Interviewer: How does a small protein cover exposed hydrophobic side chains while accommodating the charged ones around them? That is the problem at this site on a STAS/SEC14 domain-containing protein from Hymenobacter.

The target sequence is: MEASTLPIYFANAAATLREHPDGYAIFEYAPGKRQFTEFQAVLTHLSNLLRTKSLYKILGDQRLMVPFTDEERAWVTAYWLDLTRLRPGALYAAVLLANDVFARLSATQLRYDNKEAALTYRLFENRTEAVAWLRQLG

The starting minibinder, 68 residues long, is: SNYKLDLADEDLARRYARIYQLIKKLQKDPGNASLRAQLRAADNEAERRHGTEAAVAVLEDIVERRNQ

Predicted complex (target, then binder):
Amino acid sequence: MEASTLPIYFANAAATLREHPDGYAIFEYAPGKRQFTEFQAVLTHLSNLLRTKSLYKILGDQRLMVPFTDEERAWVTAYWLDLTRLRPGALYAAVLLANDVFARLSATQLRYDNKEAALTYRLFENRTEAVAWLRQLG
Amino acid sequence: SNYKLDLADEDLARRYARIYQLIKKLQKDPGNASLRAQLRAADNEAERRHGTEAAVAVLEDIVERRNQ
């Protein structure tokens, strides 16, 4: 099922967030530079969606993403992961790799900084493989 | 990552070293357009020659190394 045909849960200039009927959140980064407050807002909505719908799976589409800024990485590390960890159980993210090497390097740094978090990542070139992995998690 | 980086492969080791050096230079000169283009090309070639998993593993290992 194409992500673009699903209802939008929340969207702003930084990203579009949808709920997939198979029980995962779809978080799609927009191209272009992000405003920090919009980055915070859409990620806070992701945390709220996961909590209110008891979801533990995320399809993170980073294909068009520009690199994370230092400020974005610091905020995710210091706040967003703690906010999301208030939920019991592990979270799983299937990540569609960014096309830009600088975005991939930035995302790699974020994952390294948080390697002991209860969020399990797996990286994919294509959506079909990413979705298959999420479905196999149960 | 599930991929195990094998630097006994001499071609992959050369590409790793090149990418590593470009990242180091860019840390000192982040807006340098020529260095940025060279890193994109080096990453693309690593992906083409060794696959996406290997190219990703190169970046992961470089990040680990520079944060030690």

Designer: The target presents V101, F102, L105 and Y112 on a helical surface, with D100, R104 and E125 nearby. The binder meets it mainly through helices 2 and 3. All structures and outcomes here are computed predictions, plausible but untested by experiment. Each mutant is built on and compared with the reference, the best design so far.

Interviewer: Should R66K go into the affinity-maturation round?

Designer: It's optional; predicted binding seems unaffected. R66, on binder helix 3, hydrogen-bonds to target Q109, whereas lysine only grazes it. That bond appears dispensable, and the reference keeps arginine.

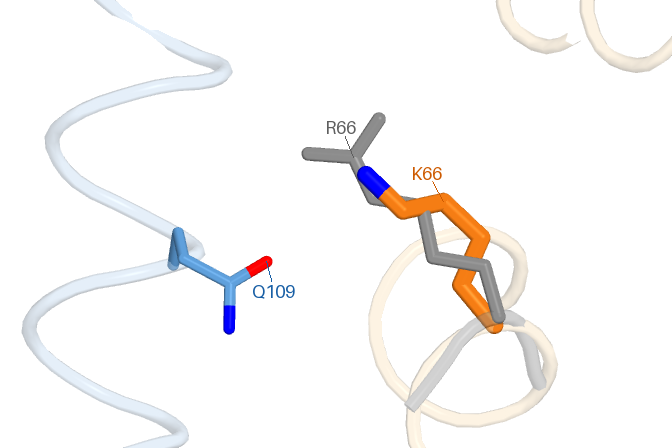
R66K beside target Q109, with the old side chain in gray, the new one in orange and the target in blue. The close-ups each come from a single predicted structure, whose polar contacts are dashed; the description keeps to bonds found in a majority of the models.

Interviewer: Is it correct to say that the A8G mutant outperforms the reference?

Designer: Yes, it is predicted to. Neither alanine nor glycine makes lasting contact with the target from this binder loop, so contacts don't explain the gain. Glycine allows more backbone angles and may relax the loop. A8G joins the reference.

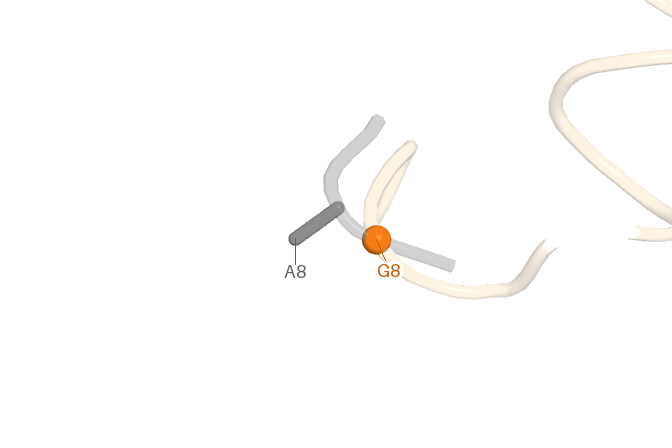
A8G in a binder loop, with no target residue close enough to draw.

Interviewer: Is the mutant combining A17D and N32H an improvement?

Designer: Yes, a predicted improvement. Binder position 17 is in helix 1 and position 32 in a loop, and neither steadily touches the target before or after. The cause is unclear, and neither replacement can be credited alone. Both are carried forward.

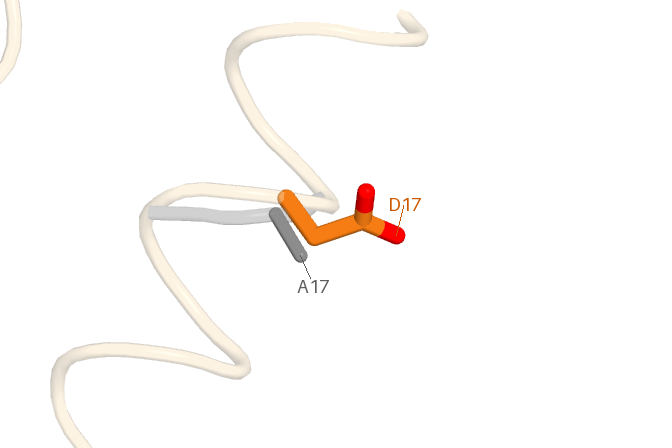
A17D in binder helix 1, with no target residue within drawing range.

Interviewer: How would you characterise the effect of A57S?

Designer: Neutral: modelled binding is about the same. Although position 57 is on binder helix 3, neither alanine nor serine engages the target, so the added hydroxyl has no steady partner there. Alanine stays.

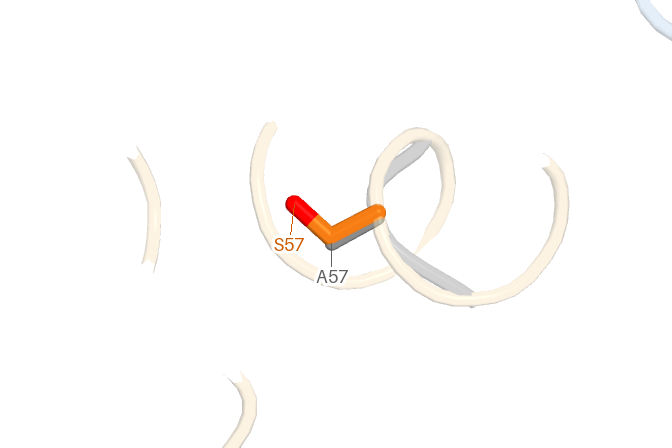
A57S in binder helix 3, with no target residue near enough to show.

Interviewer: Does R36L improve binding?

Designer: No, it makes predicted binding far worse. R36, on binder helix 2, rests against target F102, and with leucine the binder cannot be placed reliably. Arginine's long chain and flat guanidinium group can lie along an aromatic ring, which a shorter, branched leucine may fail to do. R36 stays.

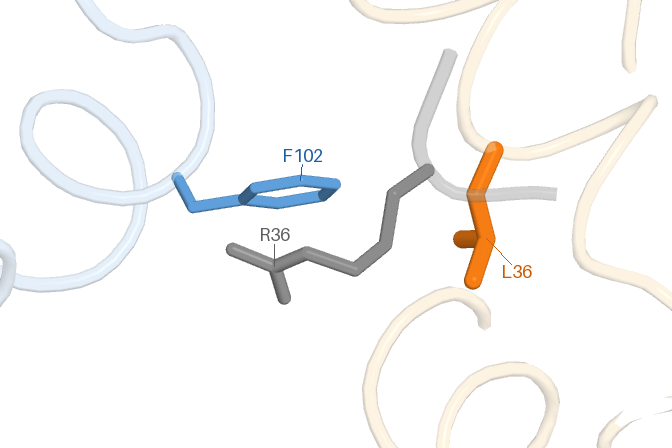
R36L beside target F102.

Interviewer: Would L39H be expected to raise or lower binding relative to the reference?

Designer: Lower it, most likely, and by a lot. L39, on binder helix 2, nestles against target V101 and F102, while the histidine mutant has no dependable bound arrangement. A polar ring probably suits this hydrophobic patch poorly, and leucine remains.

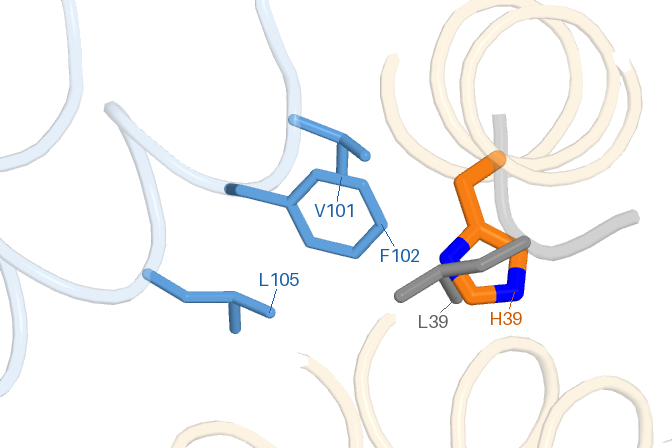
L39H among target V101, F102 and L105.

Interviewer: Should E10P be taken forward?

Designer: No; it seems to undermine predicted binding. Neither residue at this position in binder helix 1 holds a target contact. Elsewhere, binder R66 regains its hydrogen bond to target Q109, which doesn't explain a loss. Proline lacks a backbone amide hydrogen and may disturb the helix.

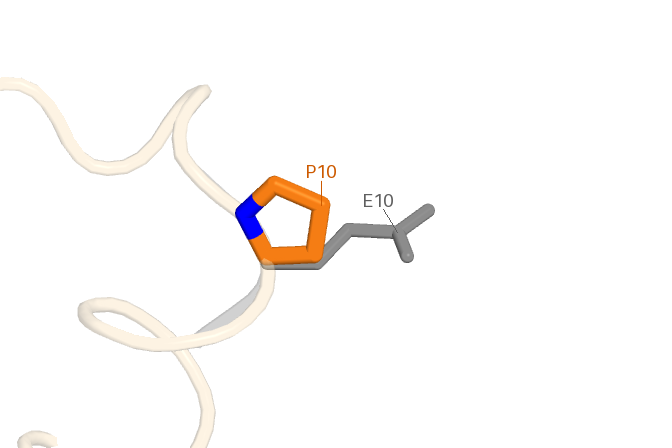
E10P in binder helix 1, with no target residue close enough to draw.

Interviewer: Is it fair to say that L12W outperforms the reference?

Designer: No, it is predicted to underperform. Position 12, also in binder helix 1, has no persistent target contact with either side chain. The interface offers no explanation, though bulky tryptophan might crowd the binder's own fold. Leucine is kept.

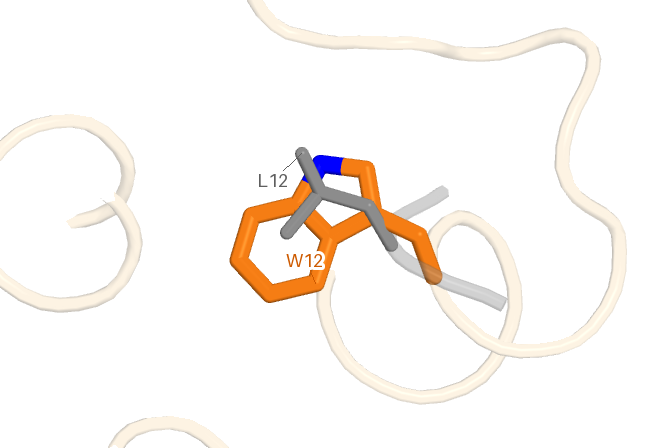
L12W in binder helix 1, with no target residue within drawing range.

Interviewer: Is L39M an improvement over the reference?

Designer: No, the prediction is a large step backward. Leucine's fit against target V101 and F102 gives way to an uncertain placement of the whole binder. Methionine is hydrophobic too, so the position seems to need leucine's branched shape as well. The replacement is dropped.

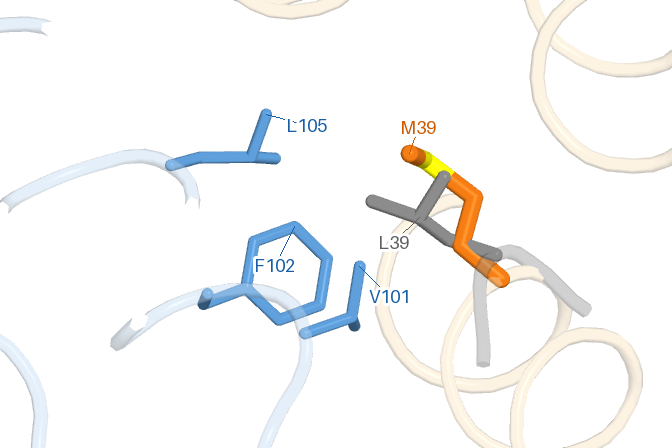
L39M among target V101, F102 and L105.

Interviewer: Characterise the effect of R40Y together with L59S.

Designer: Strongly unfavourable: computed binding suffers badly. On binder helix 2, R40 forms a salt bridge with target D100 and leans on F102. Tyrosine hydrogen-bonds to D100 and touches it, V101 and F102, but has no charge to pair. On helix 3, L59 covers target V101 and L105, whereas serine only brushes R104, L105 and T108.

Binder V56 and I62 pick up target L123 and L105 respectively, while binder R36 and E64 lose target F102 and Y112. Losing either the charge pair or the hydrophobic cover could be costly, but the effects can't be separated. Neither replacement is kept.

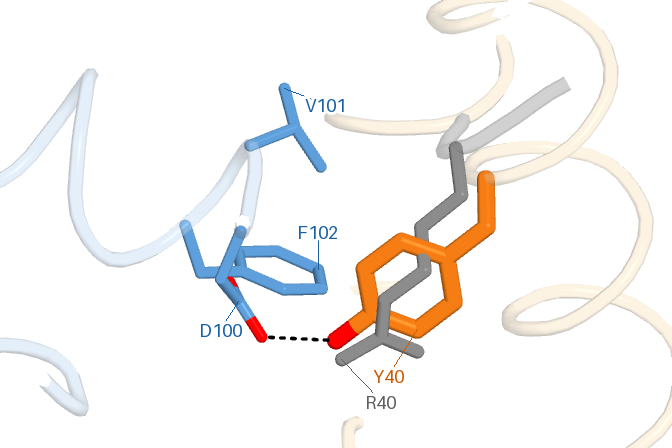
R40Y beside target D100, V101 and F102.

Interviewer: Does E60Y improve binding?

Designer: No, it's predicted to be roughly neutral. E60, on binder helix 3, lies against target T108. Tyrosine keeps that contact and reaches target R111, while binder R40 gains target V101. Extra contact need not bring a benefit, and E60 stays.

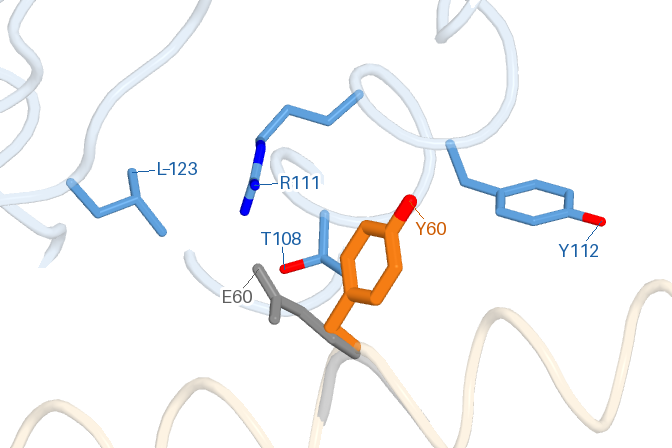
E60Y with target T108, R111, Y112 and L123.

Interviewer: Would you expect D43Y to raise or lower binding?

Designer: Raise it, according to the prediction. D43, on binder helix 2, touches target V101 and forms a salt bridge with target R104. Tyrosine keeps the V101 contact and both lies against R104 and hydrogen-bonds to it. A ring with a polar tip plausibly suits this boundary between hydrophobic and charged surface well enough to outweigh the lost salt bridge. D43Y enters the reference.

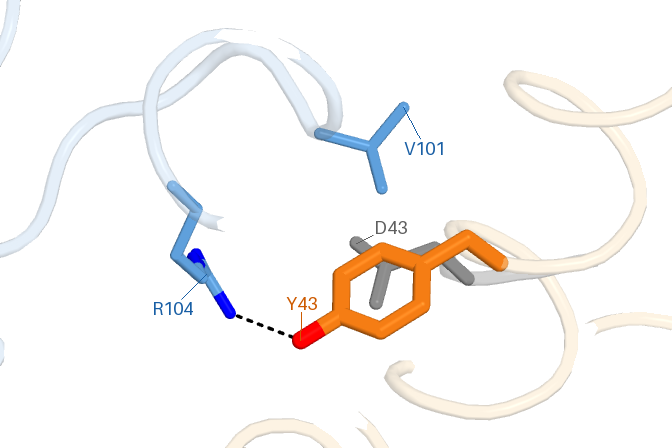
D43Y beside target V101 and R104.

Interviewer: Should L39G go into the maturation round?

Designer: No; it seems to undermine modelled binding severely. Glycine removes the side chain that meets target V101 and F102, and no trustworthy complex emerges. It may leave a cavity and loosen binder helix 2. As with histidine and methionine, the likely problem is losing leucine's particular fit.

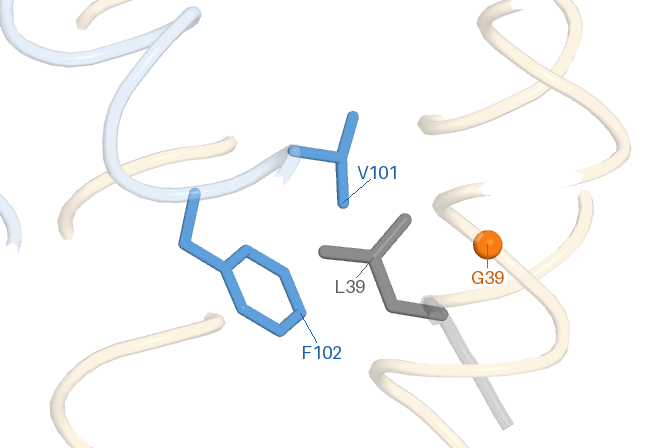
L39G beside target V101 and F102.

Interviewer: Is it correct that the R36F mutant outperforms the reference?

Designer: No, it is predicted to underperform by a wide margin. Phenylalanine still contacts target F102, as arginine does, but the binder sits differently on the target. Touching that ring is apparently not enough, and arginine's reach or charge may help set the orientation. R36 is retained.

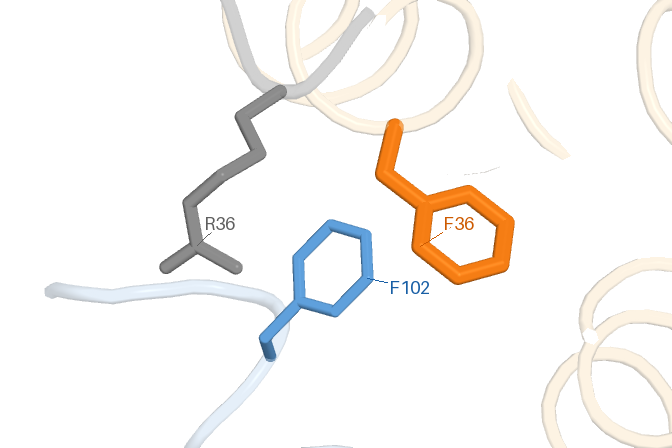
R36F beside target F102.

Interviewer: Is E47R combined with E60N an improvement?

Designer: No, it's a predicted step backward. In the reference, E47 on binder helix 2 forms a salt bridge with target R104; arginine pairs with target E125 instead. On helix 3, N60 keeps the contact with target T108 and adds a hydrogen bond to it. Binder R40 and T52 gain target V101 and L97 respectively, but binder V56 loses L97, and binder Y43 loses both its packing and its hydrogen bond with R104.

Disruption around R104 is a plausible cause, although neither replacement is isolated. Both are left out.

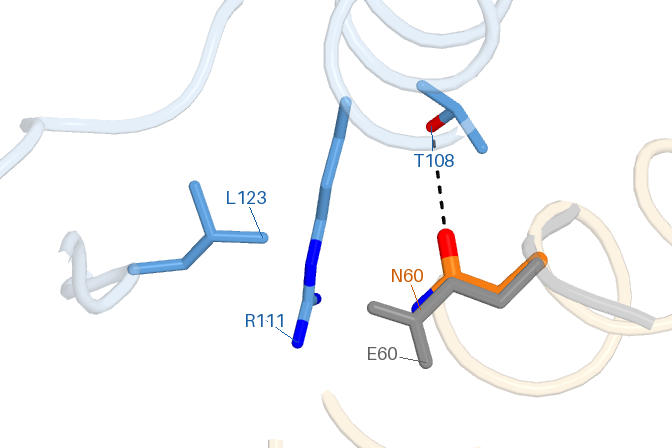
E60N with target T108, R111 and L123.

Interviewer: How would you characterise R36L now that the reference carries Y43?

Designer: Very unfavourable: predicted binding again falls sharply. Where arginine lies against target F102, leucine leaves the binder without a convincing docked position. Y43 apparently cannot compensate, so R36 stays.

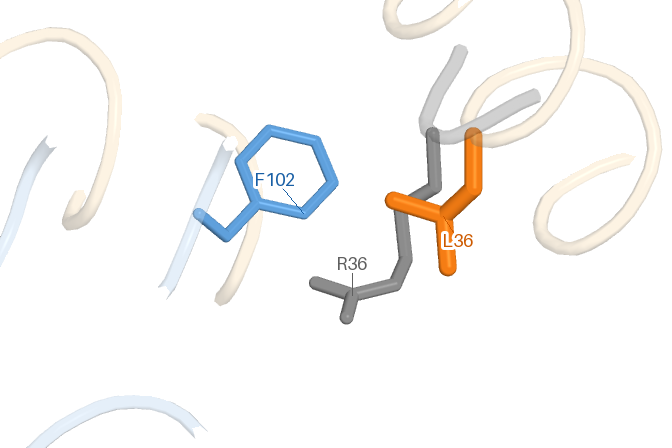
R36L in binder helix 2, next to target F102.

Interviewer: Does N2D improve binding?

Designer: No, it's expected to be roughly neutral. This loop position near the binder's N-terminus makes no stable target contact as asparagine or aspartate, so the added charge seems to matter little. The reference is unchanged.

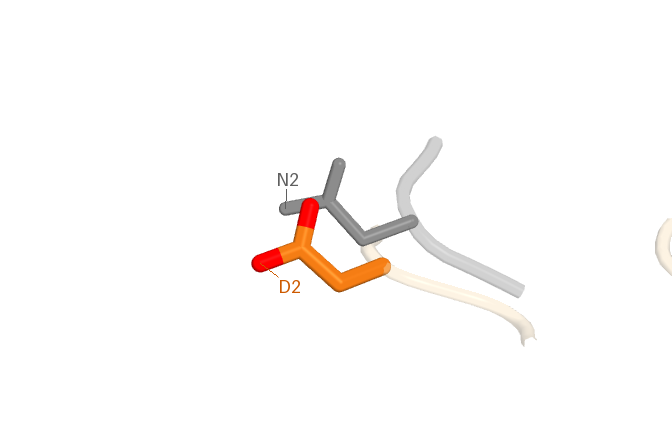
N2D in a binder loop, with no target residue near enough to show.

Interviewer: Which design comes out best overall?

Designer: The one carrying A8G, A17D, N32H and D43Y. It is predicted to bind far better than the start, with a confidently modelled interface, although of these replacements only Y43 steadily contacts the target.

Its sequence is: SNYKLDLGDEDLARRYDRIYQLIKKLQKDPGHASLRAQLRAAYNEAERRHGTEAAVAVLEDIVERRNQ

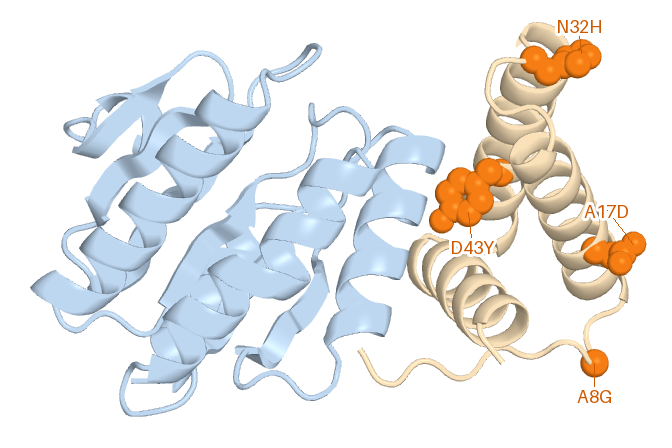
The final complex, with the target in pale blue, the binder in pale orange and the replacements A8G, A17D, N32H and D43Y as orange spheres.

Interviewer: What does this target want from a binder?

Designer: The predictions favour closely fitted cover over target V101, F102 and L105. On the binder, that means leucine at 39 and arginine at 36, supported by hydrophobic I23, L26 and L59. At the charged rim, they favour tyrosine at 43 against target V101 and R104, in a design where binder E47 also pairs with R104 and binder R40 with target D100.

Binder helix 3 extends the interface: T52 meets target E125, V56 meets L97, and V63, E64 and N67 together cover target T108, Q109 and Y112. Their individual importance is untested, while position 60 tolerates tyrosine and 66 tolerates lysine.

The predictions argue against histidine, methionine or glycine at 39, leucine or phenylalanine at 36, and the pairs R40Y with L59S and E47R with E60N. Even away from the interface, proline at 10 and tryptophan at 12 are best avoided. Around target F102, they favour a specific side-chain fit over hydrophobicity alone.